# Exploring a minibinder for a winged helix-turn-helix protein

The target is a bacterial winged helix-turn-helix domain-containing protein.

Target sequence: MLTHIGITAGEIWQYLDQKESATLDELVRNIKKPRELVLMSLGWLSREGHVSVGDEHSNYVARLSSSSHA

Starting binder: MSNEERMLKIIDAAIEFLRNNPEFVRETGALGYMEKMKEYLKNKEFDELRNLAYEFAEHLEPKDGAAAIKNRGKFDIILGRILALLQ

Computed backbone of the complex, before any changes:
Amino acid sequence: MLTHIGITAGEIWQYLDQKESATLDELVRNIKKPRELVLMSLGWLSREGHVSVGDEHSNYVARLSSSSHA
Amino acid sequence: MSNEERMLKIIDAAIEFLRNNPEFVRETGALGYMEKMKEYLKNKEFDELRNLAYEFAEHLEPKDGAAAIKNRGKFDIILGRILALLQ
């Protein structure tokens, strides 16, 4: 389970690096992993400070945090 | 920037980190994995690169309920970034 979360986190990171931001729905569609796994990976990335997640009308919007580029 | 250039930058940064973290390298063999991944990338052996990335990620998986290896999460993320660029 931990490996799956970590790999998916890296896929989310790379998607956001190229797209600047994405909604949860966009991440689930484009990364082709179960929604639950995407959410767990976003939570981990957010807790580590790599991703910021905003709430916009029942849809989360994620983007890389400035410090994660180091 | 091409995906190959992005992957090379990620791999080179990981190798530099590992050279400064000999304890992690000794515990995991991570430097050998990353150097072989770099070789596959340079030779454009992308199927081999993808397979090795998954193999390395599985190698880092804690076994028998053991405590997580220090810096494991960093390398799972690195491997996921590379796998995404190989799509």

All structures and binding effects here are model predictions, not experimental findings.

## I10V

Q: The binder's I10, in helix 1, only grazes target Q14. Does I10V strengthen binding?

A: No, predicted binding stays about the same. Valine makes no lasting contact, suggesting that the position contributes little. The starting design remains the incumbent.

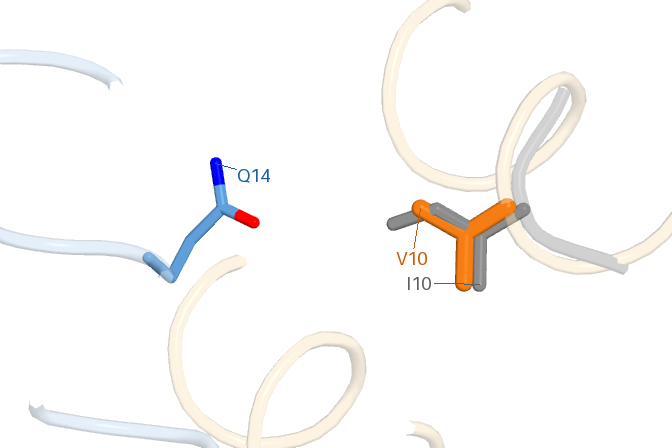
I10V near target Q14, with the old side chain gray, the new one orange and target residues blue. Dashes in these pictures mark polar contacts in a single prediction; the description keeps to bonds found in a majority of the models.

## L83V

Q: The binder's L83, in helix 5, rests against target I7. Which direction does binding move with L83V?

A: Nowhere; the prediction stays flat. The shorter valine only brushes target I7 and E11. Binder E61 loses its hydrogen bond to the target's T3 backbone, but new contacts may compensate: E61 with target L2, and binder I77 with target H50.

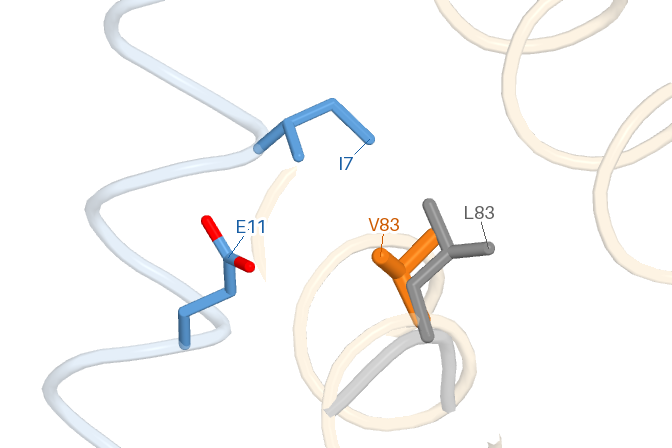
L83V with target I7 and E11.

## E61P

Q: The binder's E61, in helix 4, hydrogen-bonds to target T3 through both side chain and backbone. Would E61P tighten or loosen the grip?

A: Neither, the model suggests. Proline leaves the interface, and binder Y54 and R72 stop packing against target I7 and L2, respectively. The contacts do not explain why these losses cost so little.

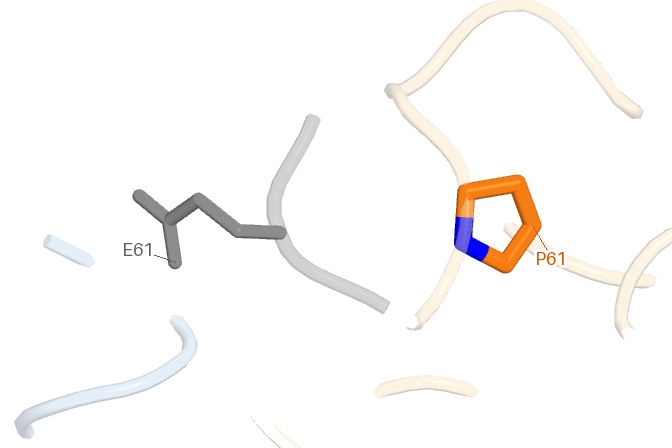
E61P, with the old binder laid onto the new pose and no target residue close enough to draw.

## R81E

Q: The binder's R81, in helix 5, lies against target G10 and W13 and hydrogen-bonds to Q14. What would you expect R81E to do to binding, if anything?

A: Weaken it greatly, by prediction. The model cannot place this mutant reliably. Glutamate is shorter than arginine and oppositely charged, so it probably loses packing and is repelled by nearby target D17.

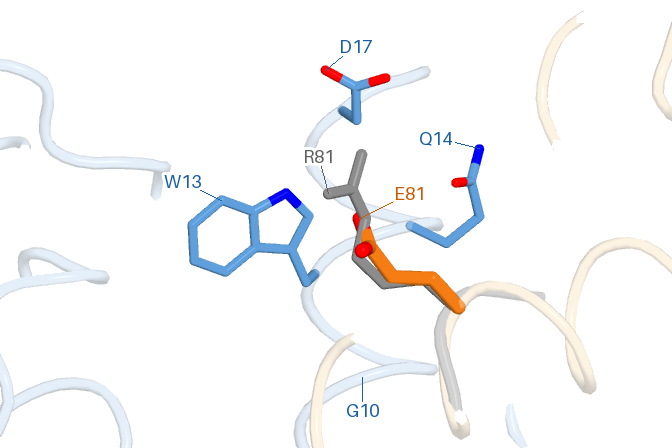
R81E with target G10, W13, Q14 and D17.

## A84E

Q: The binder's A84, also in helix 5, sits against target E11 and Q14. Does A84E strengthen binding?

A: No, predicted binding gets much weaker, and no trustworthy binding arrangement emerges. A likely cause is the negative charge pressed against target E11.

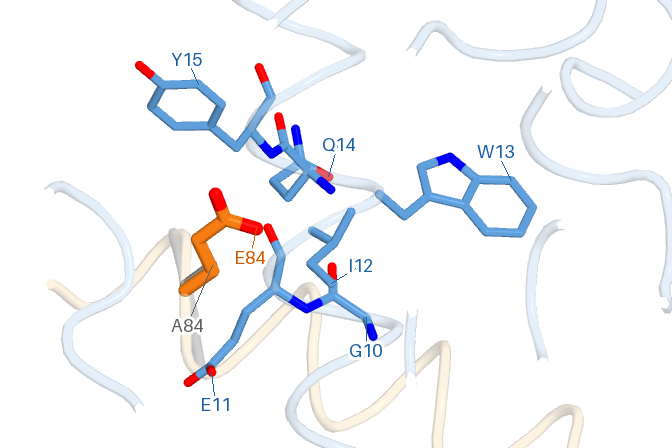
A84E laid onto the earlier pose, with target G10 through Y15.

## R72K/D76Y/R81H

Q: In binder helix 5, R72 touches target L2 and hydrogen-bonds to T3, D76 covers target G6, and R81 engages target G10, W13 and Q14. Which direction does binding move with R72K/D76Y/R81H?

A: Downward, in the prediction. The binder adopts a different pose. Its K72 has no stable partner, Y76 meets target E36, L39 and M40, and H81 touches target G43 and R47, hydrogen-bonding to the G43 backbone. This surface seems a poorer substitute, though no single replacement can be blamed.

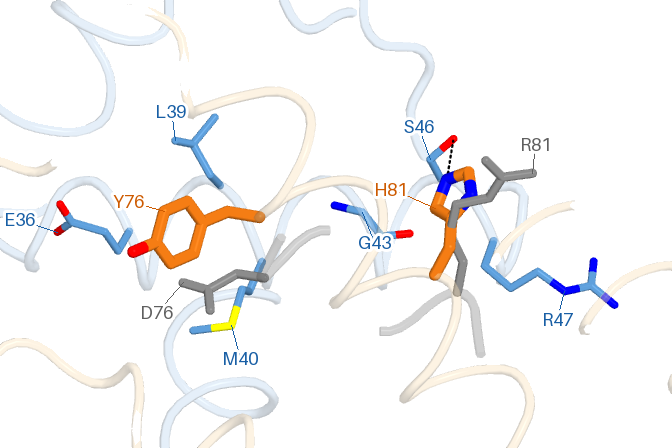
R81H and D76Y with target E36, L39, M40, G43, S46 and R47, the old binder laid onto the new pose.

## I77T/L83S/L85F

Q: Along binder helix 5, I77 contacts target W13 and W44, L83 contacts target I7, and L85 contacts target Q14. Would I77T/L83S/L85F tighten or loosen the grip?

A: Loosen it, the model predicts. Binder T77 touches target A9 and W13 and hydrogen-bonds to W44, but S83 and F85 merely skim target E11 and Q14, respectively. Binder E61 loses its bond to the target's T3 backbone, and R72 leaves target L2. Reduced nonpolar packing is a plausible cause, although the replacements' effects cannot be separated.

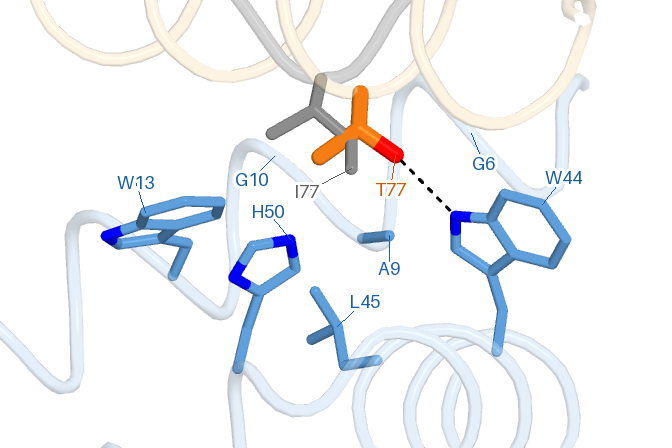
I77T with target residues including A9, W13 and W44.

## A84L

Q: The binder's A84 offers only a methyl group to target E11 and Q14. What would you expect A84L to do to binding?

A: Strengthen it, according to the model. Leucine keeps those contacts and reaches target Y15. It probably buries more nonpolar surface without the charge that glutamate brought. This mutant becomes the incumbent.

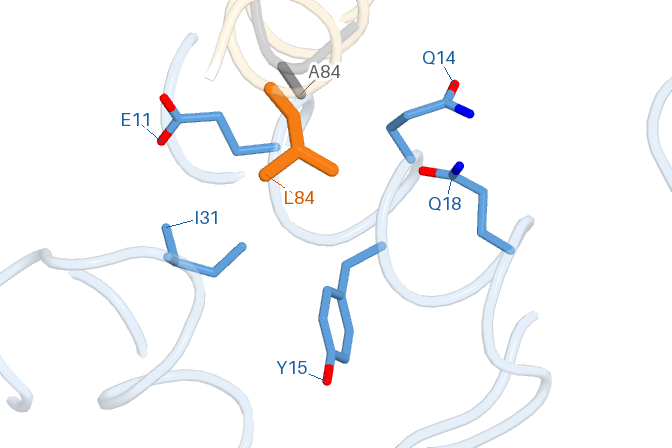
A84L with target E11, Q14, Y15, Q18 and I31.

## L85A

Q: The binder's L85 leans on target Q14. Does L85A strengthen binding?

A: No, computed binding gets weaker. Alanine still touches Q14. Binder R6 gains a salt bridge with target D17, while binder Y54 loses target I7. A methyl group may be too small to support this end of the interface.

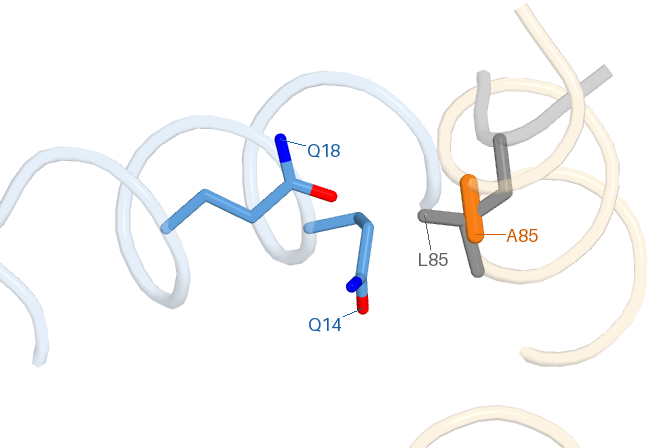
L85A with target Q14 and Q18.

## R81Q

Q: In the incumbent, R81 lies along target G10, W13 and Q14, hydrogen-bonds to Q14 and forms a salt bridge with D17. Which direction does binding move with R81Q?

A: Downward, as modelled. Glutamine still touches target G10 and Q14, but the W13 contact, hydrogen bond and salt bridge disappear. Together with R81E, this suggests that arginine's reach and positive charge both matter.

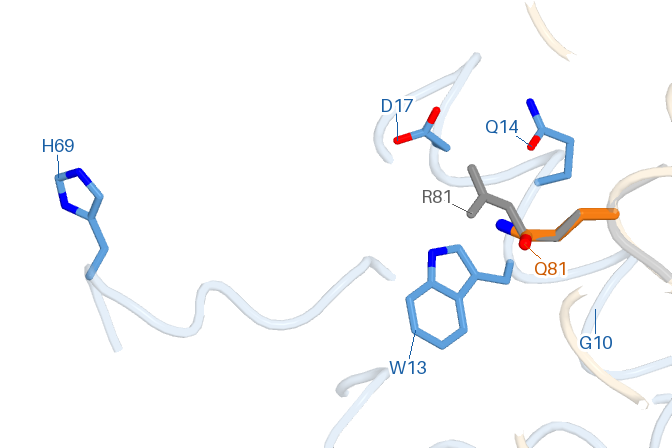
R81Q with target G10, W13, Q14, D17 and H69.

## L83I

Q: The binder's L83 still adjoins target I7. Would L83I tighten or loosen the grip?

A: Neither, by prediction. Isoleucine keeps target I7 and adds E11, while binder Q87 hydrogen-bonds to the target's N30 backbone. Additional contacts evidently need not improve a design, and the incumbent stays.

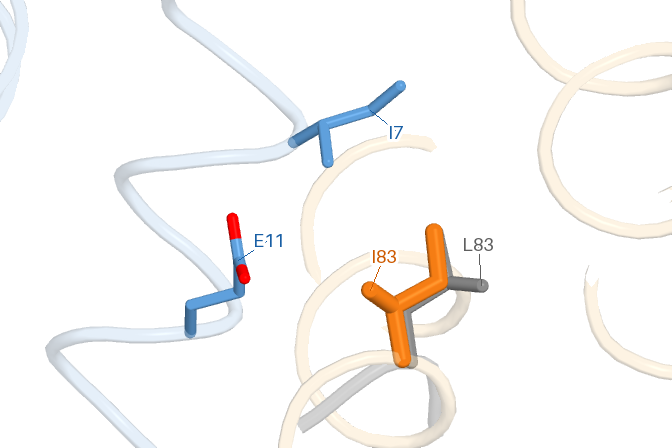
L83I with target I7 and E11.

## D76N/I77Y/G80L

Q: In binder helix 5, D76 covers target G6, I77 contacts target G10, W13 and W44, and G80 lightly touches target I7, G10 and E11. What would you expect from D76N/I77Y/G80L?

A: Much weaker predicted binding, with no dependable placement on the target. Tyrosine and leucine may crowd a spot where the helices approach closely, but the combined mutant cannot identify the culprit.

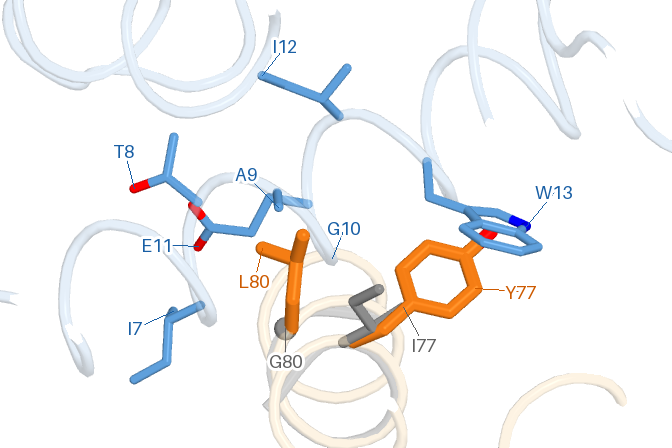
I77Y and G80L laid onto the earlier pose, with target I7 through W13.

## K42R

Q: The binder's K42, in helix 3, has no regular contact with the target. Does K42R strengthen binding?

A: No, modelled binding stays about the same. Arginine preserves the charge and also stays clear of the interface, so the target probably sees little difference.

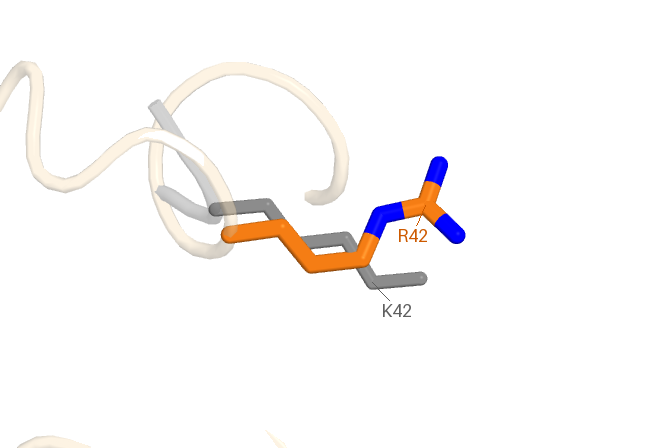
K42R, with no target residue close enough to draw.

## P62E

Q: The binder's P62, in helix 4, just brushes target L2. Which direction does binding move with P62E?

A: Upward, in the prediction, making this mutant the incumbent. Glutamate finds no lasting partner, and binder R72 loses its hydrogen bond to target T3, so contacts do not explain the gain. Removing proline's backbone constraint might let the helix settle differently.

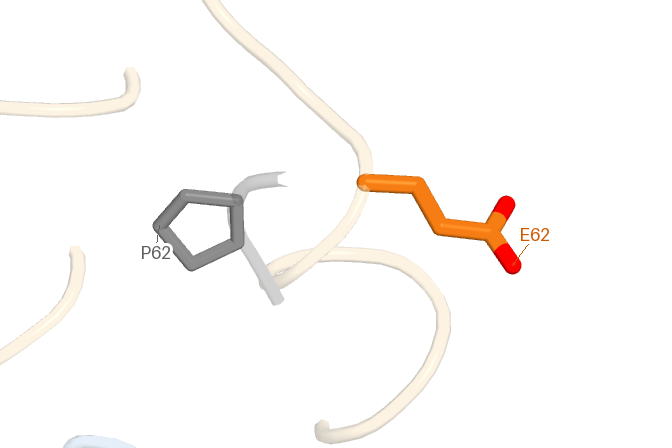
P62E, with the old binder laid onto the new pose and no target residue close enough to draw.

## A13S/N71Y/D76W

Q: The binder's A13, in helix 1, and N71, in helix 5, lie outside the interface, while D76 covers target G6. Would A13S/N71Y/D76W tighten or loosen the grip?

A: Tighten it, the model predicts, and all three replacements enter the incumbent. Binder S13 and Y71 remain out of contact, but W76 spreads across target L2, T3 and G6. Target T3 also gains packing from binder E58, a hydrogen bond from the backbone of binder A57, and one between its own backbone and binder E61. Glycine's lack of a side chain plausibly leaves room for tryptophan's broad ring, though D76W is not tested alone.

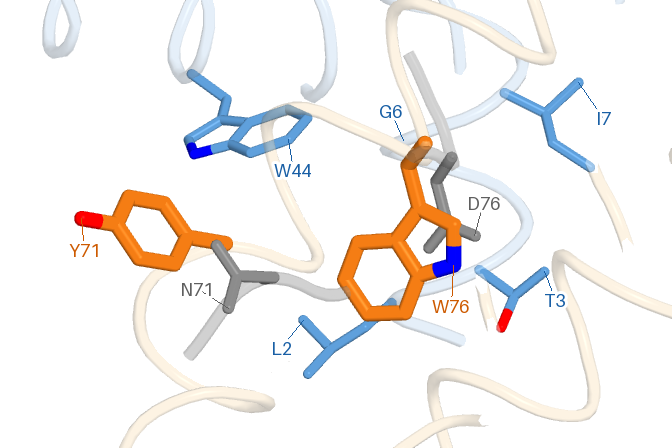
D76W and N71Y, with target L2, T3, G6, I7 and W44.

## L83I in the W76 background

Q: The updated incumbent retains L83 against target I7. What would you expect L83I to do here?

A: Probably nothing; computed binding is about level. Isoleucine again contacts target I7 and E11. This position appears to accept leucine, isoleucine and valine about equally.

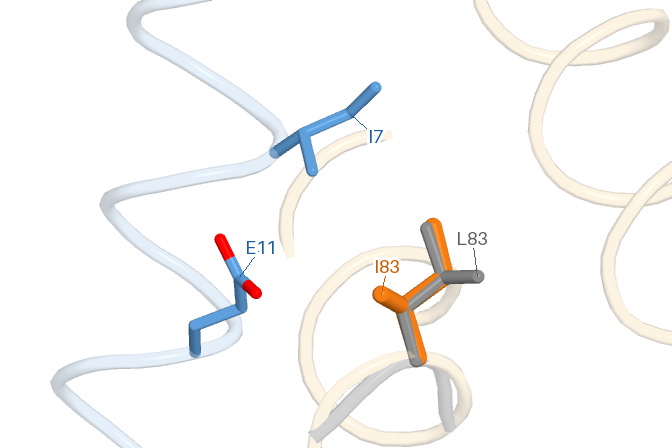
L83I with target I7 and E11.

## L85V

Q: The binder's L85 continues to rest on target Q14. Does L85V strengthen binding?

A: No, predicted binding stays about the same, and L85 is kept. Valine preserves the Q14 contact, perhaps supplying enough nonpolar bulk where alanine did not.

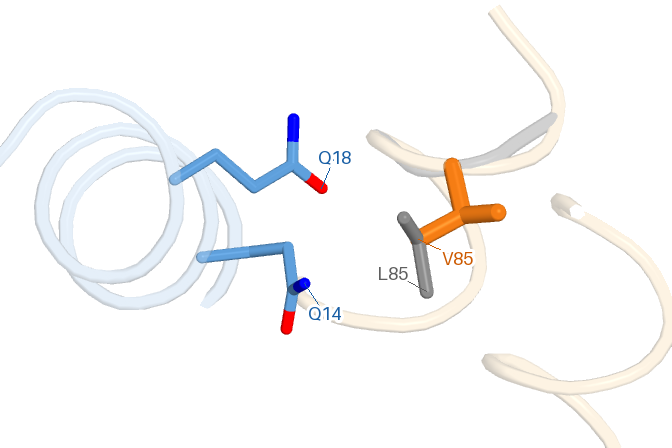
L85V with target Q14 and Q18.

## E58H/R81N/L84I

Q: The binder's E58, in helix 4, touches target T3. Its R81 contacts target G10, W13, Q14 and A70, hydrogen-bonding to Q14 and the A70 backbone, and its L84 meets target E11, Q14 and Y15. Which direction does binding move with E58H/R81N/L84I?

A: Sharply downward, by prediction. Binder H58 only skims target T3 and H4. N81 keeps just Q14 packing and hydrogen-bonds to the target's G10 backbone, while I84 trades target Y15 for I31. Binder I77 shifts from target W44 to W13, and target T3 loses its bond with binder A57 and its backbone bond with binder E61. Losing arginine probably contributes, given R81Q, but the other replacements may too.

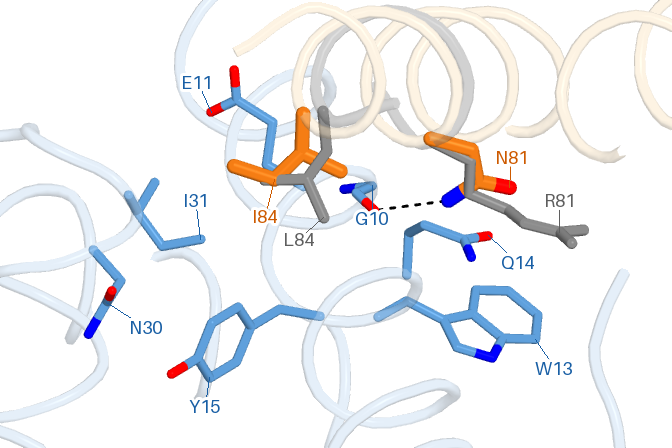
R81N and L84I with target G10, E11, W13, Q14, Y15, N30 and I31.

## What this target wants from a binder

The best design carries A13S/P62E/N71Y/D76W/A84L. It is predicted to bind far better than the start, with a confidently modelled interface.

Final binder: MSNEERMLKIIDSAIEFLRNNPEFVRETGALGYMEKMKEYLKNKEFDELRNLAYEFAEHLEEKDGAAAIKYRGKFWIILGRILLLLQ

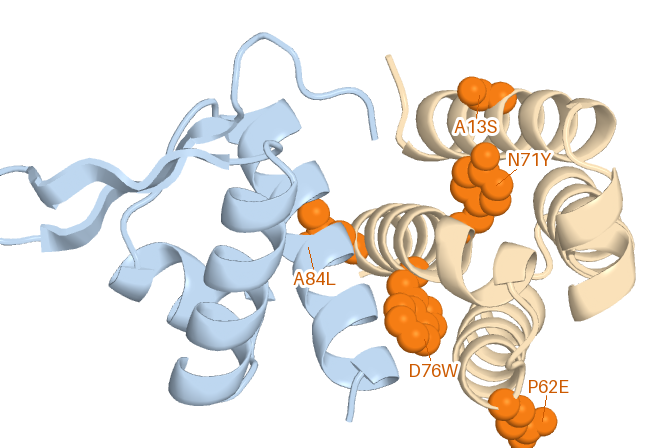
The final complex, with the target pale blue, the binder pale orange and side chains that differ from the start as orange spheres.

The predictions favor laying binder helix 5 along the target's N-terminal helix. Binder position 81 wants arginine, long enough to cross target G10 and W13 and hydrogen-bond to Q14. Position 84 favors leucine against target E11, Q14 and Y15. Medium aliphatic side chains suit position 83, beside target I7, and position 85, beside Q14. Combined mutants give less certain support for tryptophan at 76, over target L2, T3 and G6, and for keeping isoleucine at 77, against G10 and W44.

Binder helix 4 adds Y54 and A57 against target I7, and A57, E58 and E61 around T3, although E61's hydrogen bonds appear dispensable in the starting design. Glutamate is favored over proline at 62 despite making no lasting contact.

The predictions disfavor negative charge at binder positions 81 and 84, shorter side chains at 81, and alanine at 85. Adding bulk at 77 and 80 together also looks risky.